The target was an LXG domain-containing protein from Clostridium, possibly a single domain of it, and the binder was a 122-residue nanobody. The site was a largely helical surface mixing hydrophobic and acidic side chains. All structures and binding effects here were computed rather than measured, and could be mistaken.

Target sequence: MDKQIELKRLIADFNVVVNRLNKADKYFNNESDRKCTDEDFEKFEPTYTSLLKQASEFANRIENFIGRPLTTYESLHGINI

Starting nanobody: QVQLQESGGGLVQAGGSLRLSCAVSGSISSLKIMDWYRQAPGKQRELVASLLYSSITKYADSVKGRFTITRDNAKNTVYLQMNSLKPEDTAVYYCHAANSLLYLLVGELNYWGQGTQVTVSS

In silico complex, binder last:
């Protein structure tokens, strides 16, 4: 019972972080000129690095719970329930 | 699928220069993250230089002003120009690539070369 609640919370937190990473990825991949400068990237990069670390830590904990690696889709887009 | 192959390593005297090459097979246009790492014996692998999103460069403090990362899209190749080499630069140098920062989360979407040895003698 407590483990199922913990797993659902981990998945929710992971999905929030992955959603934020996807928004940042779209921003940095935008080829419409002058949207993302080197200065913009430098300002945001510490936050993005922290989000990557959080996502990795949540993913590892989720994998330990479910006994399998996350799929590529789950890692990039989050986990559906 | 993308494969990376390093070349240009070797033995060089301190103060000398080398240029490492990382040849990319497959589509280089989708690779937004291109890096050089190095690993000396008994030490952890460390980031040396990054070329992010075609133009954003970052360098380890220990190599700033001496090393330059560049990309030649026509040759599908990334370079690391290493000047003013020091004995502490001795390591195996690895090329690394990924489609974007998000893809770093998935190990199978991170591409690594086999490494090239750089040895700097005093």
């Amino acid at each position: 019972m407590d483990k199922q609640i913990e797993l659902k919370r981990l998945i929710a937190d992971f999905n929030v972080v992955v959603n934020r990473l996807n928004k940042a990825d779209k921003y940095f991949n935008n080829e419409s000129d002058r949207k993302c400068t080197d200065e913009d990237f430098e300002k945001f990069e510490p936050t993005y690095t922290s989000l990557l670390k959080q996502a990795s830590e949540f993913a590892n904990r989720i994998e330990n719970f479910i006994g399998r690696p996350l799929t590529t889709y789950e890692s990039l887009h989050g986990i559906n329930i | 699928q993308v494969q990376l192959q390093e070349s240009g390593g070797g033995l060089v005297q301190a103060g000398g220069s080398l240029r490492l090459s990382c040849a990319v097979s497959g589509s280089i246009s989708s690779l937004k993250i291109m890096d050089w790492y190095r690993q000396a014996p008994g030490k952890q692998r460390e980031l040396v230089a990054s070329l992010l999103y075609s133009s954003i460069t970052k360098y380890a403090d220990s190599v700033k002003g001496r090393f330059t990362i560049t990309r030649d899209n026509a040759k599908n190749t990334v370079y690391l120009q290493m000047n003013s080499l020091k004995p502490e630069d001795t390591a195996v140098y690895y090329c690394h690539a990924a489609n974007s920062l998000l893809y770093l989360l998935v190990g199978e979407l991170n591409y690594w070369g086999q490494g090239t040895q750089v040895t700097v003698s005093s």

Numbering runs sequentially along each chain, without an antibody scheme. At the start, CDR2 lay against the target's Phe28, Asn29, Asp38, Phe41 and Glu45, while a leucine-rich CDR3 reached from Asp25 to Leu52 and Leu76. Each design was built on the running best, and its edits were carried forward only if they improved on it.

The first design, Y53F, removed the hydroxyl from the binder's Tyr53, which rested against the target's Phe28, Asn29 and Phe41. Relative to the running best, it weakened the predicted association. No reliable pose emerged, so the contacts could not explain the loss.

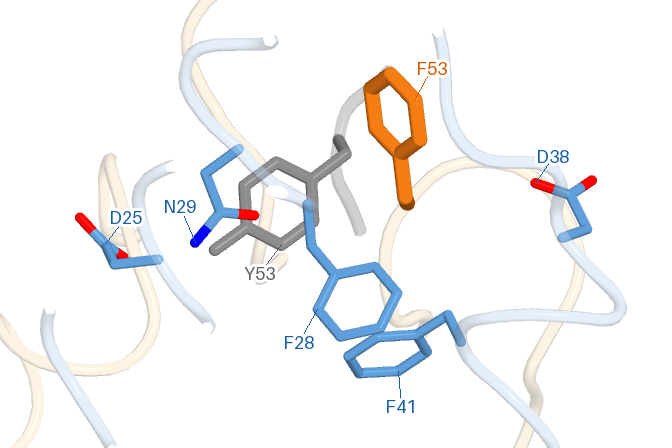
Y53F beside the target's Asp25, Phe28, Asn29 and Phe41, with the old side chain gray, the new one orange and target residues blue. Here and below, any dashes link polar atoms that lie close in one sampled model; only those that persist from model to model count as bonds in the text.

L101F enlarged a CDR3 leucine nestled among the target's Phe28, Phe41 and Tyr48. For this variant, the predicted strength of binding shrank. Its placement was uncertain, but a rigid ring may have fitted among those aromatics less easily than leucine.

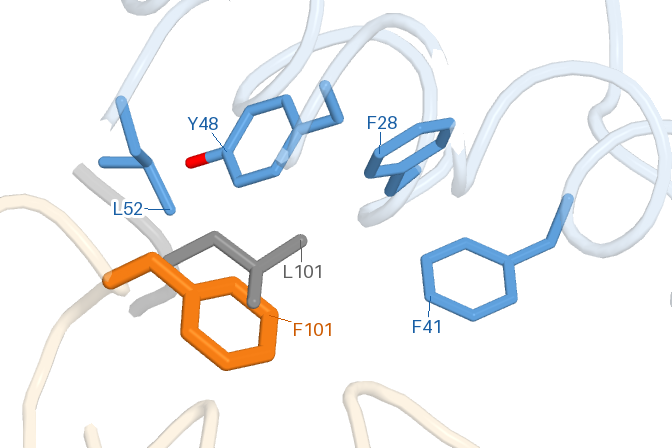
L101F with the target's Phe28, Phe41, Tyr48 and Leu52.

L105K/E108Y changed the binder's Leu105, which contacted the target's Leu52 and Ala55, and its Glu108, which grazed the target's Thr72. The variant was predicted to bind much worse, and gave no trustworthy complex. A charge on that hydrophobic patch was a plausible cost, though the edits were not separated.

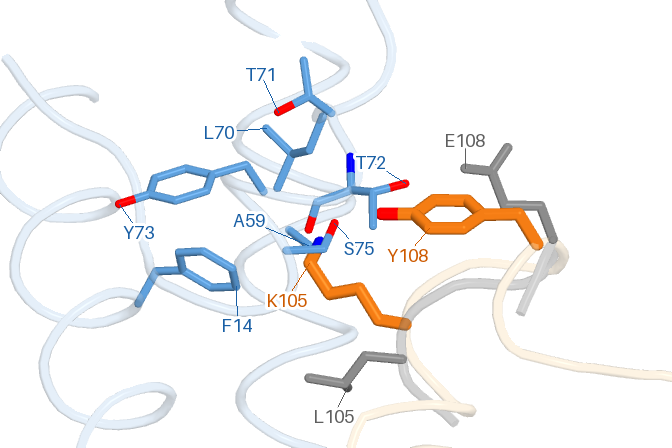
L105K/E108Y laid onto the earlier design's pose, near the target's Phe14, Ala59, Thr72 and Ser75.

L104V/L105K paired the same lysine with a shortening of the binder's Leu104, which only brushed the target's Leu52. Predicted binding went down, again without a dependable pose. The shared lysine became the natural suspect, although it was never tried alone.

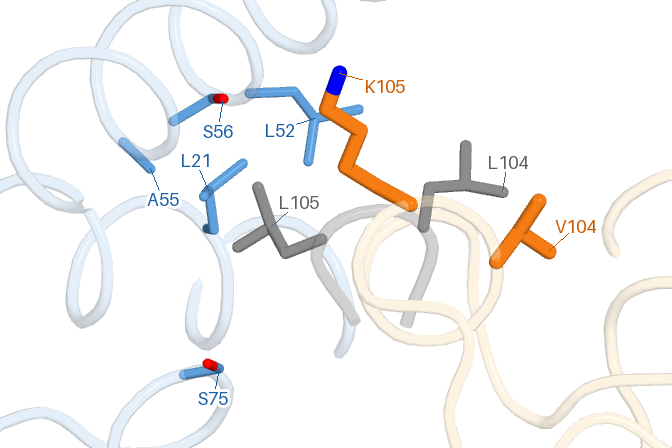
L104V/L105K with the target's Leu21, Leu52, Ala55 and Ser75.

K32Y/I56K replaced CDR1's Lys32, just within reach of the target's Asn29, and CDR2's Ile56, which leaned on the target's Asp38 and Phe41. With both in place, the binder appeared in the model to underperform the running best. The pose was unresolved; perhaps lysine covered Phe41 poorly, despite the acid nearby.

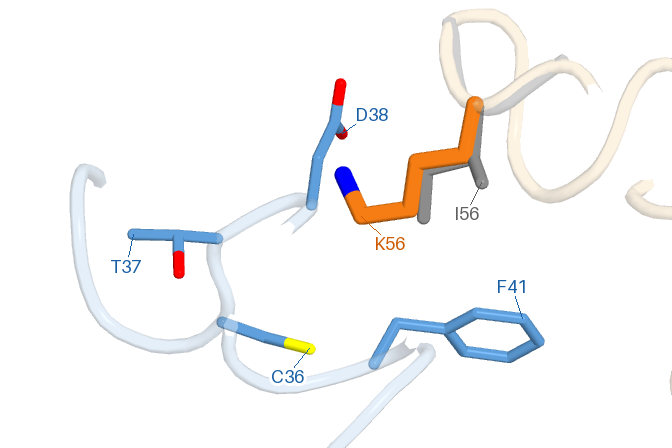
I56K laid onto the earlier design's pose, beside the target's Cys36, Thr37, Asp38 and Phe41.

L102V trimmed a binder leucine that touched the target's Leu21, Asp25 and Leu76 and made a backbone hydrogen bond to Tyr48. After this edit, the binder was predicted to bind more tightly, and it became the running best. Valine kept Leu21 and Leu76, added Asn22, and bonded through its backbone to Asp25 instead. The binder's Leu101 left Phe41 and also formed a backbone bond to Asp25, while its Ser100 drew against that aspartate and its Leu104 against the target's Leu52. The smaller side chain probably let the loop settle around the carboxylate.

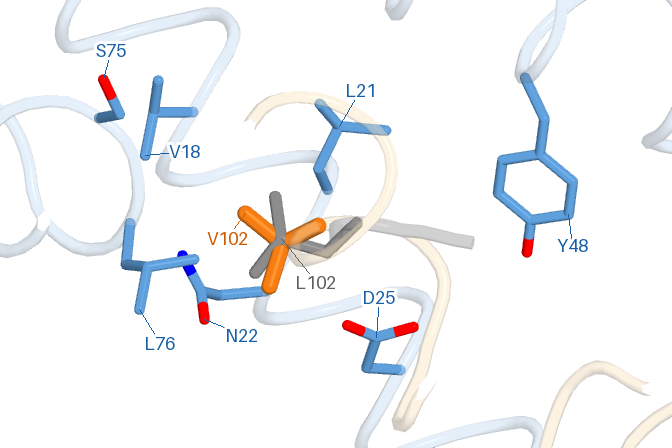
L102V with the target's Leu21, Asn22, Asp25, Tyr48 and Leu76.

Y103R exchanged a binder tyrosine lying on the target's Leu76. Relative to the running best, it greatly weakened the predicted association. Arginine still reached Leu76, now joined by the binder's Leu109, but the binder's Ser100 lost Asp25, hydrogen bond included, and its Ile56 lost Asp38. The long, charged side chain may have unsettled the loop's seating.

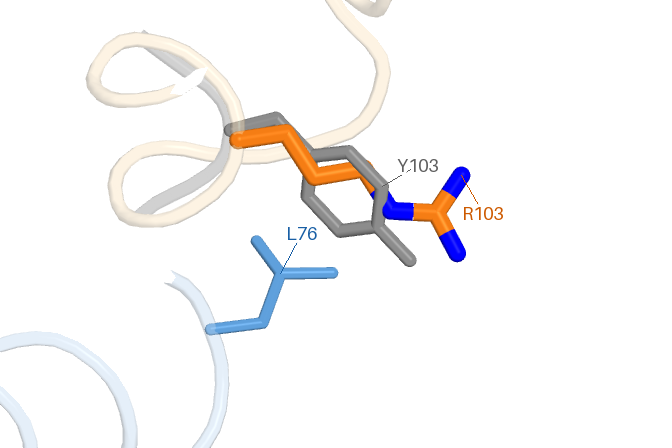
Y103R with the target's Leu76.

Y53V/L104F altered the binder's Tyr53, by then hydrogen-bonded to the target's Asp25 and touching Phe28 and Asn29, and its Leu104, against the target's Leu52. For this variant, the predicted strength of binding shrank sharply. No convincing pose was found, and either the lost ring at 53 or the added bulk at 104 could have been responsible.

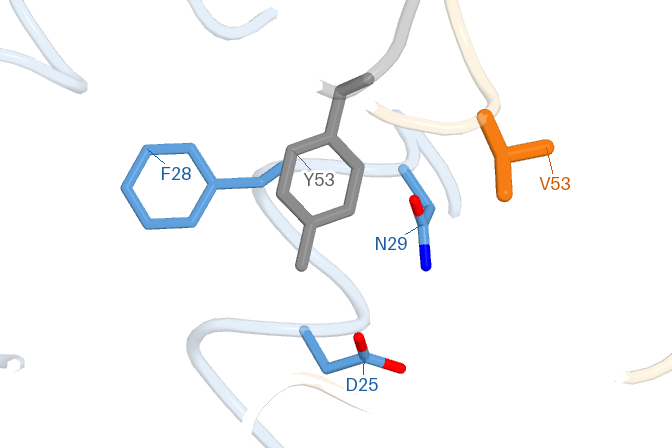
Y53V with the target's Asp25, Phe28 and Asn29.

K32S/L105F changed the binder's Lys32, now against the target's Asn29, and its Leu105, against the target's Leu21, Leu52 and Ala55. The variant was predicted to bind worse. Serine hydrogen-bonded to Asn29, phenylalanine traded Leu21 for Phe14, Val18 and Ser75, and the binder's Leu109 met Leu76. However, the binder's Val102 lost Asn22 and its Val106 lost Leu76. These mixed changes did not clearly explain the decline.

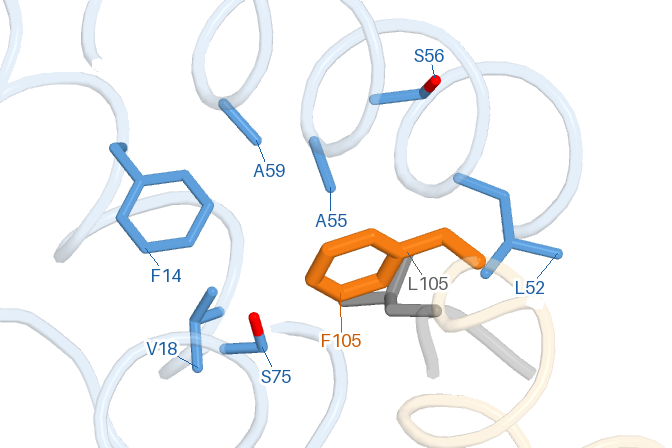
L105F with the target's Phe14, Val18, Leu52, Ala55 and Ser75.

Y53F/Y103H replaced two binder tyrosines, Tyr53 beside the target's Asp25, Phe28 and Asn29, and Tyr103 on Leu76. Predicted binding went up, and both edits were carried forward. Phe53 gave up the hydrogen bond to Asp25 but touched the same residues, while His103 stayed on Leu76 and the binder's Leu109 joined it. Since Y53F alone had fared worse earlier, the gain may have come from histidine or depended on the loop as reseated by Val102.

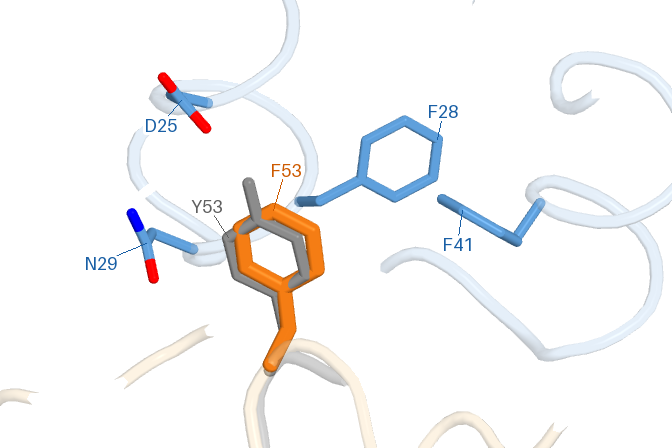
Y53F with the target's Asp25, Phe28, Asn29 and Phe41.

K58F replaced the binder lysine that formed a salt bridge with the target's Glu45. With it in place, the binder appeared in the model to fall short of the running best. The ring touched Phe41 and Glu45, and the binder's Leu104 gained Tyr48, but the salt bridge vanished, as did the bond from the binder's Ser100 to Asp25. Extra nonpolar contact apparently could not repay those polar losses.

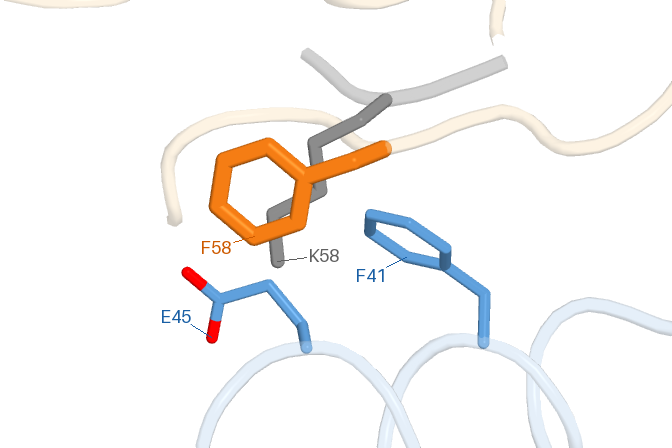
K58F with the target's Phe41 and Glu45.

S55G/E108R changed two peripheral binder residues, Ser55 skimming the target's Asp38 and Glu108 skimming Thr72. After these edits, the binder was expected to bind far more loosely, and could not be placed reliably. Such faint contacts did not explain the drop; glycine's flexibility or the charge reversal might have disturbed the loops.

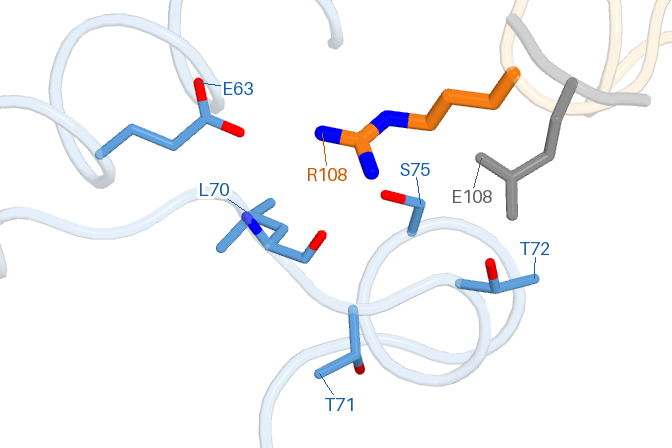
E108R laid onto the earlier design's pose, near the target's Glu63, Leu70, Thr72 and Ser75.

L105F came next on its own, with the binder's Leu105 then touching the target's Leu21 and Ala55. Relative to the running best, it left the predicted association about the same and was not kept. The ring added Phe14, Val18, Ser56 and Ser75, while the binder's Phe53 slipped off Asp25. The patch evidently had room for a ring, and K32S may have caused the earlier decline, though the backgrounds differed.

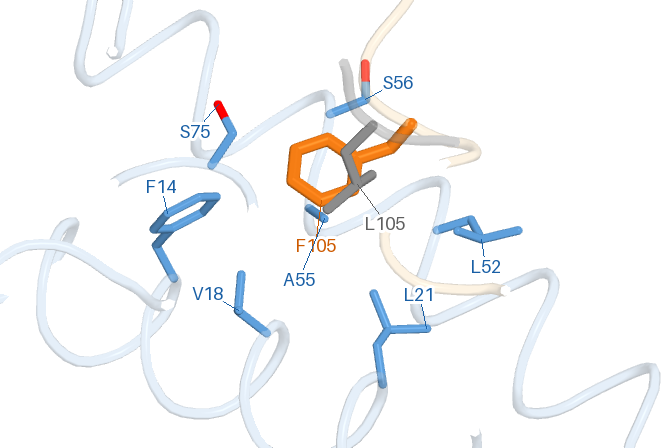
L105F with the target's Phe14, Val18, Leu21, Ala55, Ser56 and Ser75.

L109Y enlarged a binder leucine resting on the target's Leu76. For this variant, the predicted strength of binding shrank. Tyrosine met Thr72 instead, probably sacrificing a good match between two leucines for a more polar neighbor.

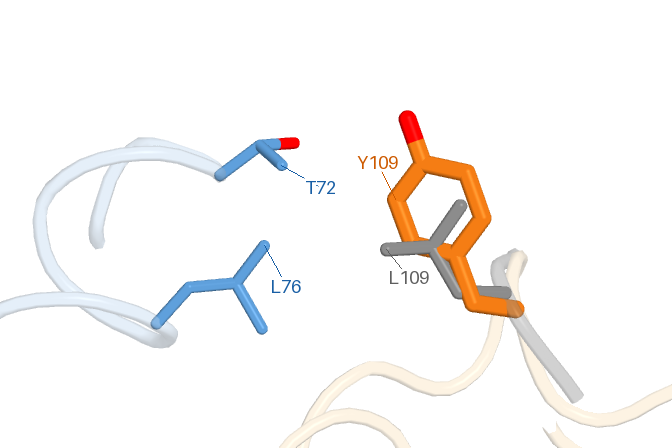
L109Y with the target's Thr72 and Leu76.

F53T/S55D replaced the binder's Phe53, against the target's Asp25, Phe28 and Asn29, and its Ser55, at the edge of Asp38. The variant was predicted to bind much worse, with no credible pose. Like Y53V, it removed the ring at 53, but it also set an acid near an acid, so the cause remained ambiguous.

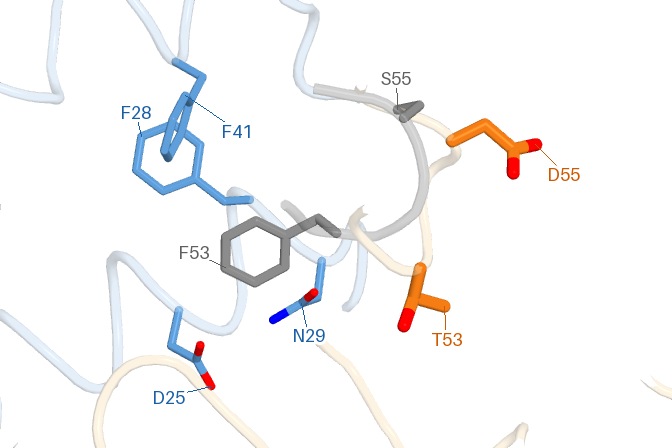
F53T/S55D with the target's Asp25, Phe28, Asn29 and Phe41.

T57Y/L105Y changed the binder's Thr57, which hardly reached the target's Asp38, and its Leu105, against Leu21 and Ala55. Predicted binding went up, and this became the running best. Tyr57 made a backbone hydrogen bond to Asp38. Tyr105 lay along the target's Leu52, Ala55, Ser56 and Ser75 and hydrogen-bonded to the Ser75 backbone, while the binder's Val102 lost Asn22. A hydroxyl anchor that phenylalanine lacked could have helped, but neither edit was isolated.

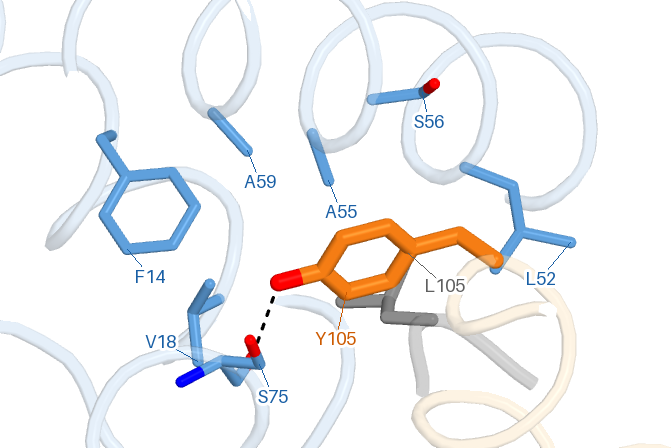
L105Y with the target's Leu52, Ala55, Ser56 and Ser75.

S100T/V102Q altered two binder residues hydrogen-bonded to the target's Asp25, with Val102 also touching Leu21 and Leu76. With both in place, the binder appeared in the model to underperform the running best by a wide margin. The pose was undetermined, but a branch at 100 or a longer, polar side chain at 102 could have disrupted the fit around Asp25.

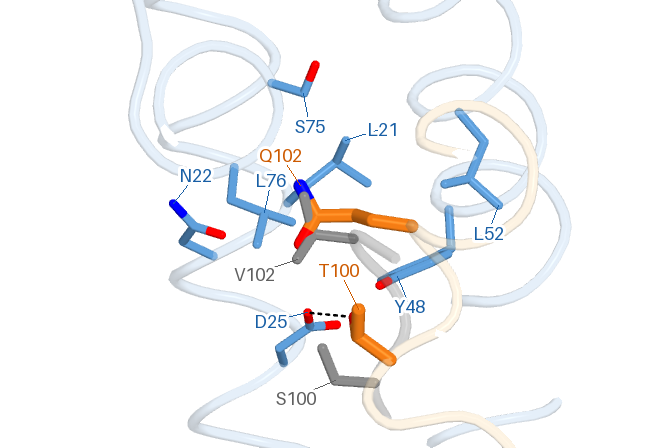
S100T/V102Q with the target's Leu21, Asn22, Asp25 and Leu76.

The best design overall therefore carried Y53F/T57Y/L102V/Y103H/L105Y. It was predicted to bind far better than the start, with a confidently modelled interface.

Final nanobody: QVQLQESGGGLVQAGGSLRLSCAVSGSISSLKIMDWYRQAPGKQRELVASLLFSSIYKYADSVKGRFTITRDNAKNTVYLQMNSLKPEDTAVYYCHAANSLVHLYVGELNYWGQGTQVTVSS

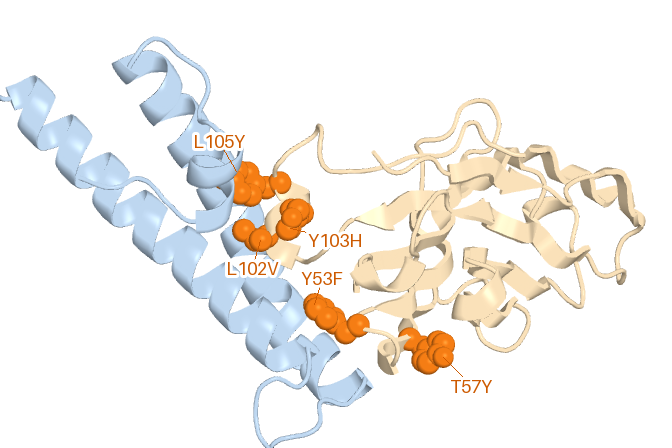
The final complex, with the target pale blue, the binder pale orange and side chains differing from the start as orange spheres.

The predictions favored a CDR3 gathered around the target's Asp25, with the binder's Ser100 and the backbones of Leu101 and a compact Val102 supplying hydrogen bonds. They favored covering the target's Leu76 with the binder's Val102, His103 and Leu109, and its Leu52 with Leu104 and a Tyr105 that also bonded to the target's Ser75. In CDR2, they favored a ring at 53 against the target's Phe28, the binder's Leu52 and Ile56 against Phe41, and Lys58 paired with Glu45. The support for Phe53, Tyr57, His103 and Tyr105 came only from paired edits.

The predictions disfavored arginine at binder position 103, larger rings at 101 and 109, and loss of the salt bridge at 58. Less certainly, they argued against lysine at 56 or 105, small side chains at 53, a long polar one at 102, and replacing Glu108. Broader contact alone was not enough, and designs that gave up the Ser100 bond to the target's Asp25 were predicted to bind worse.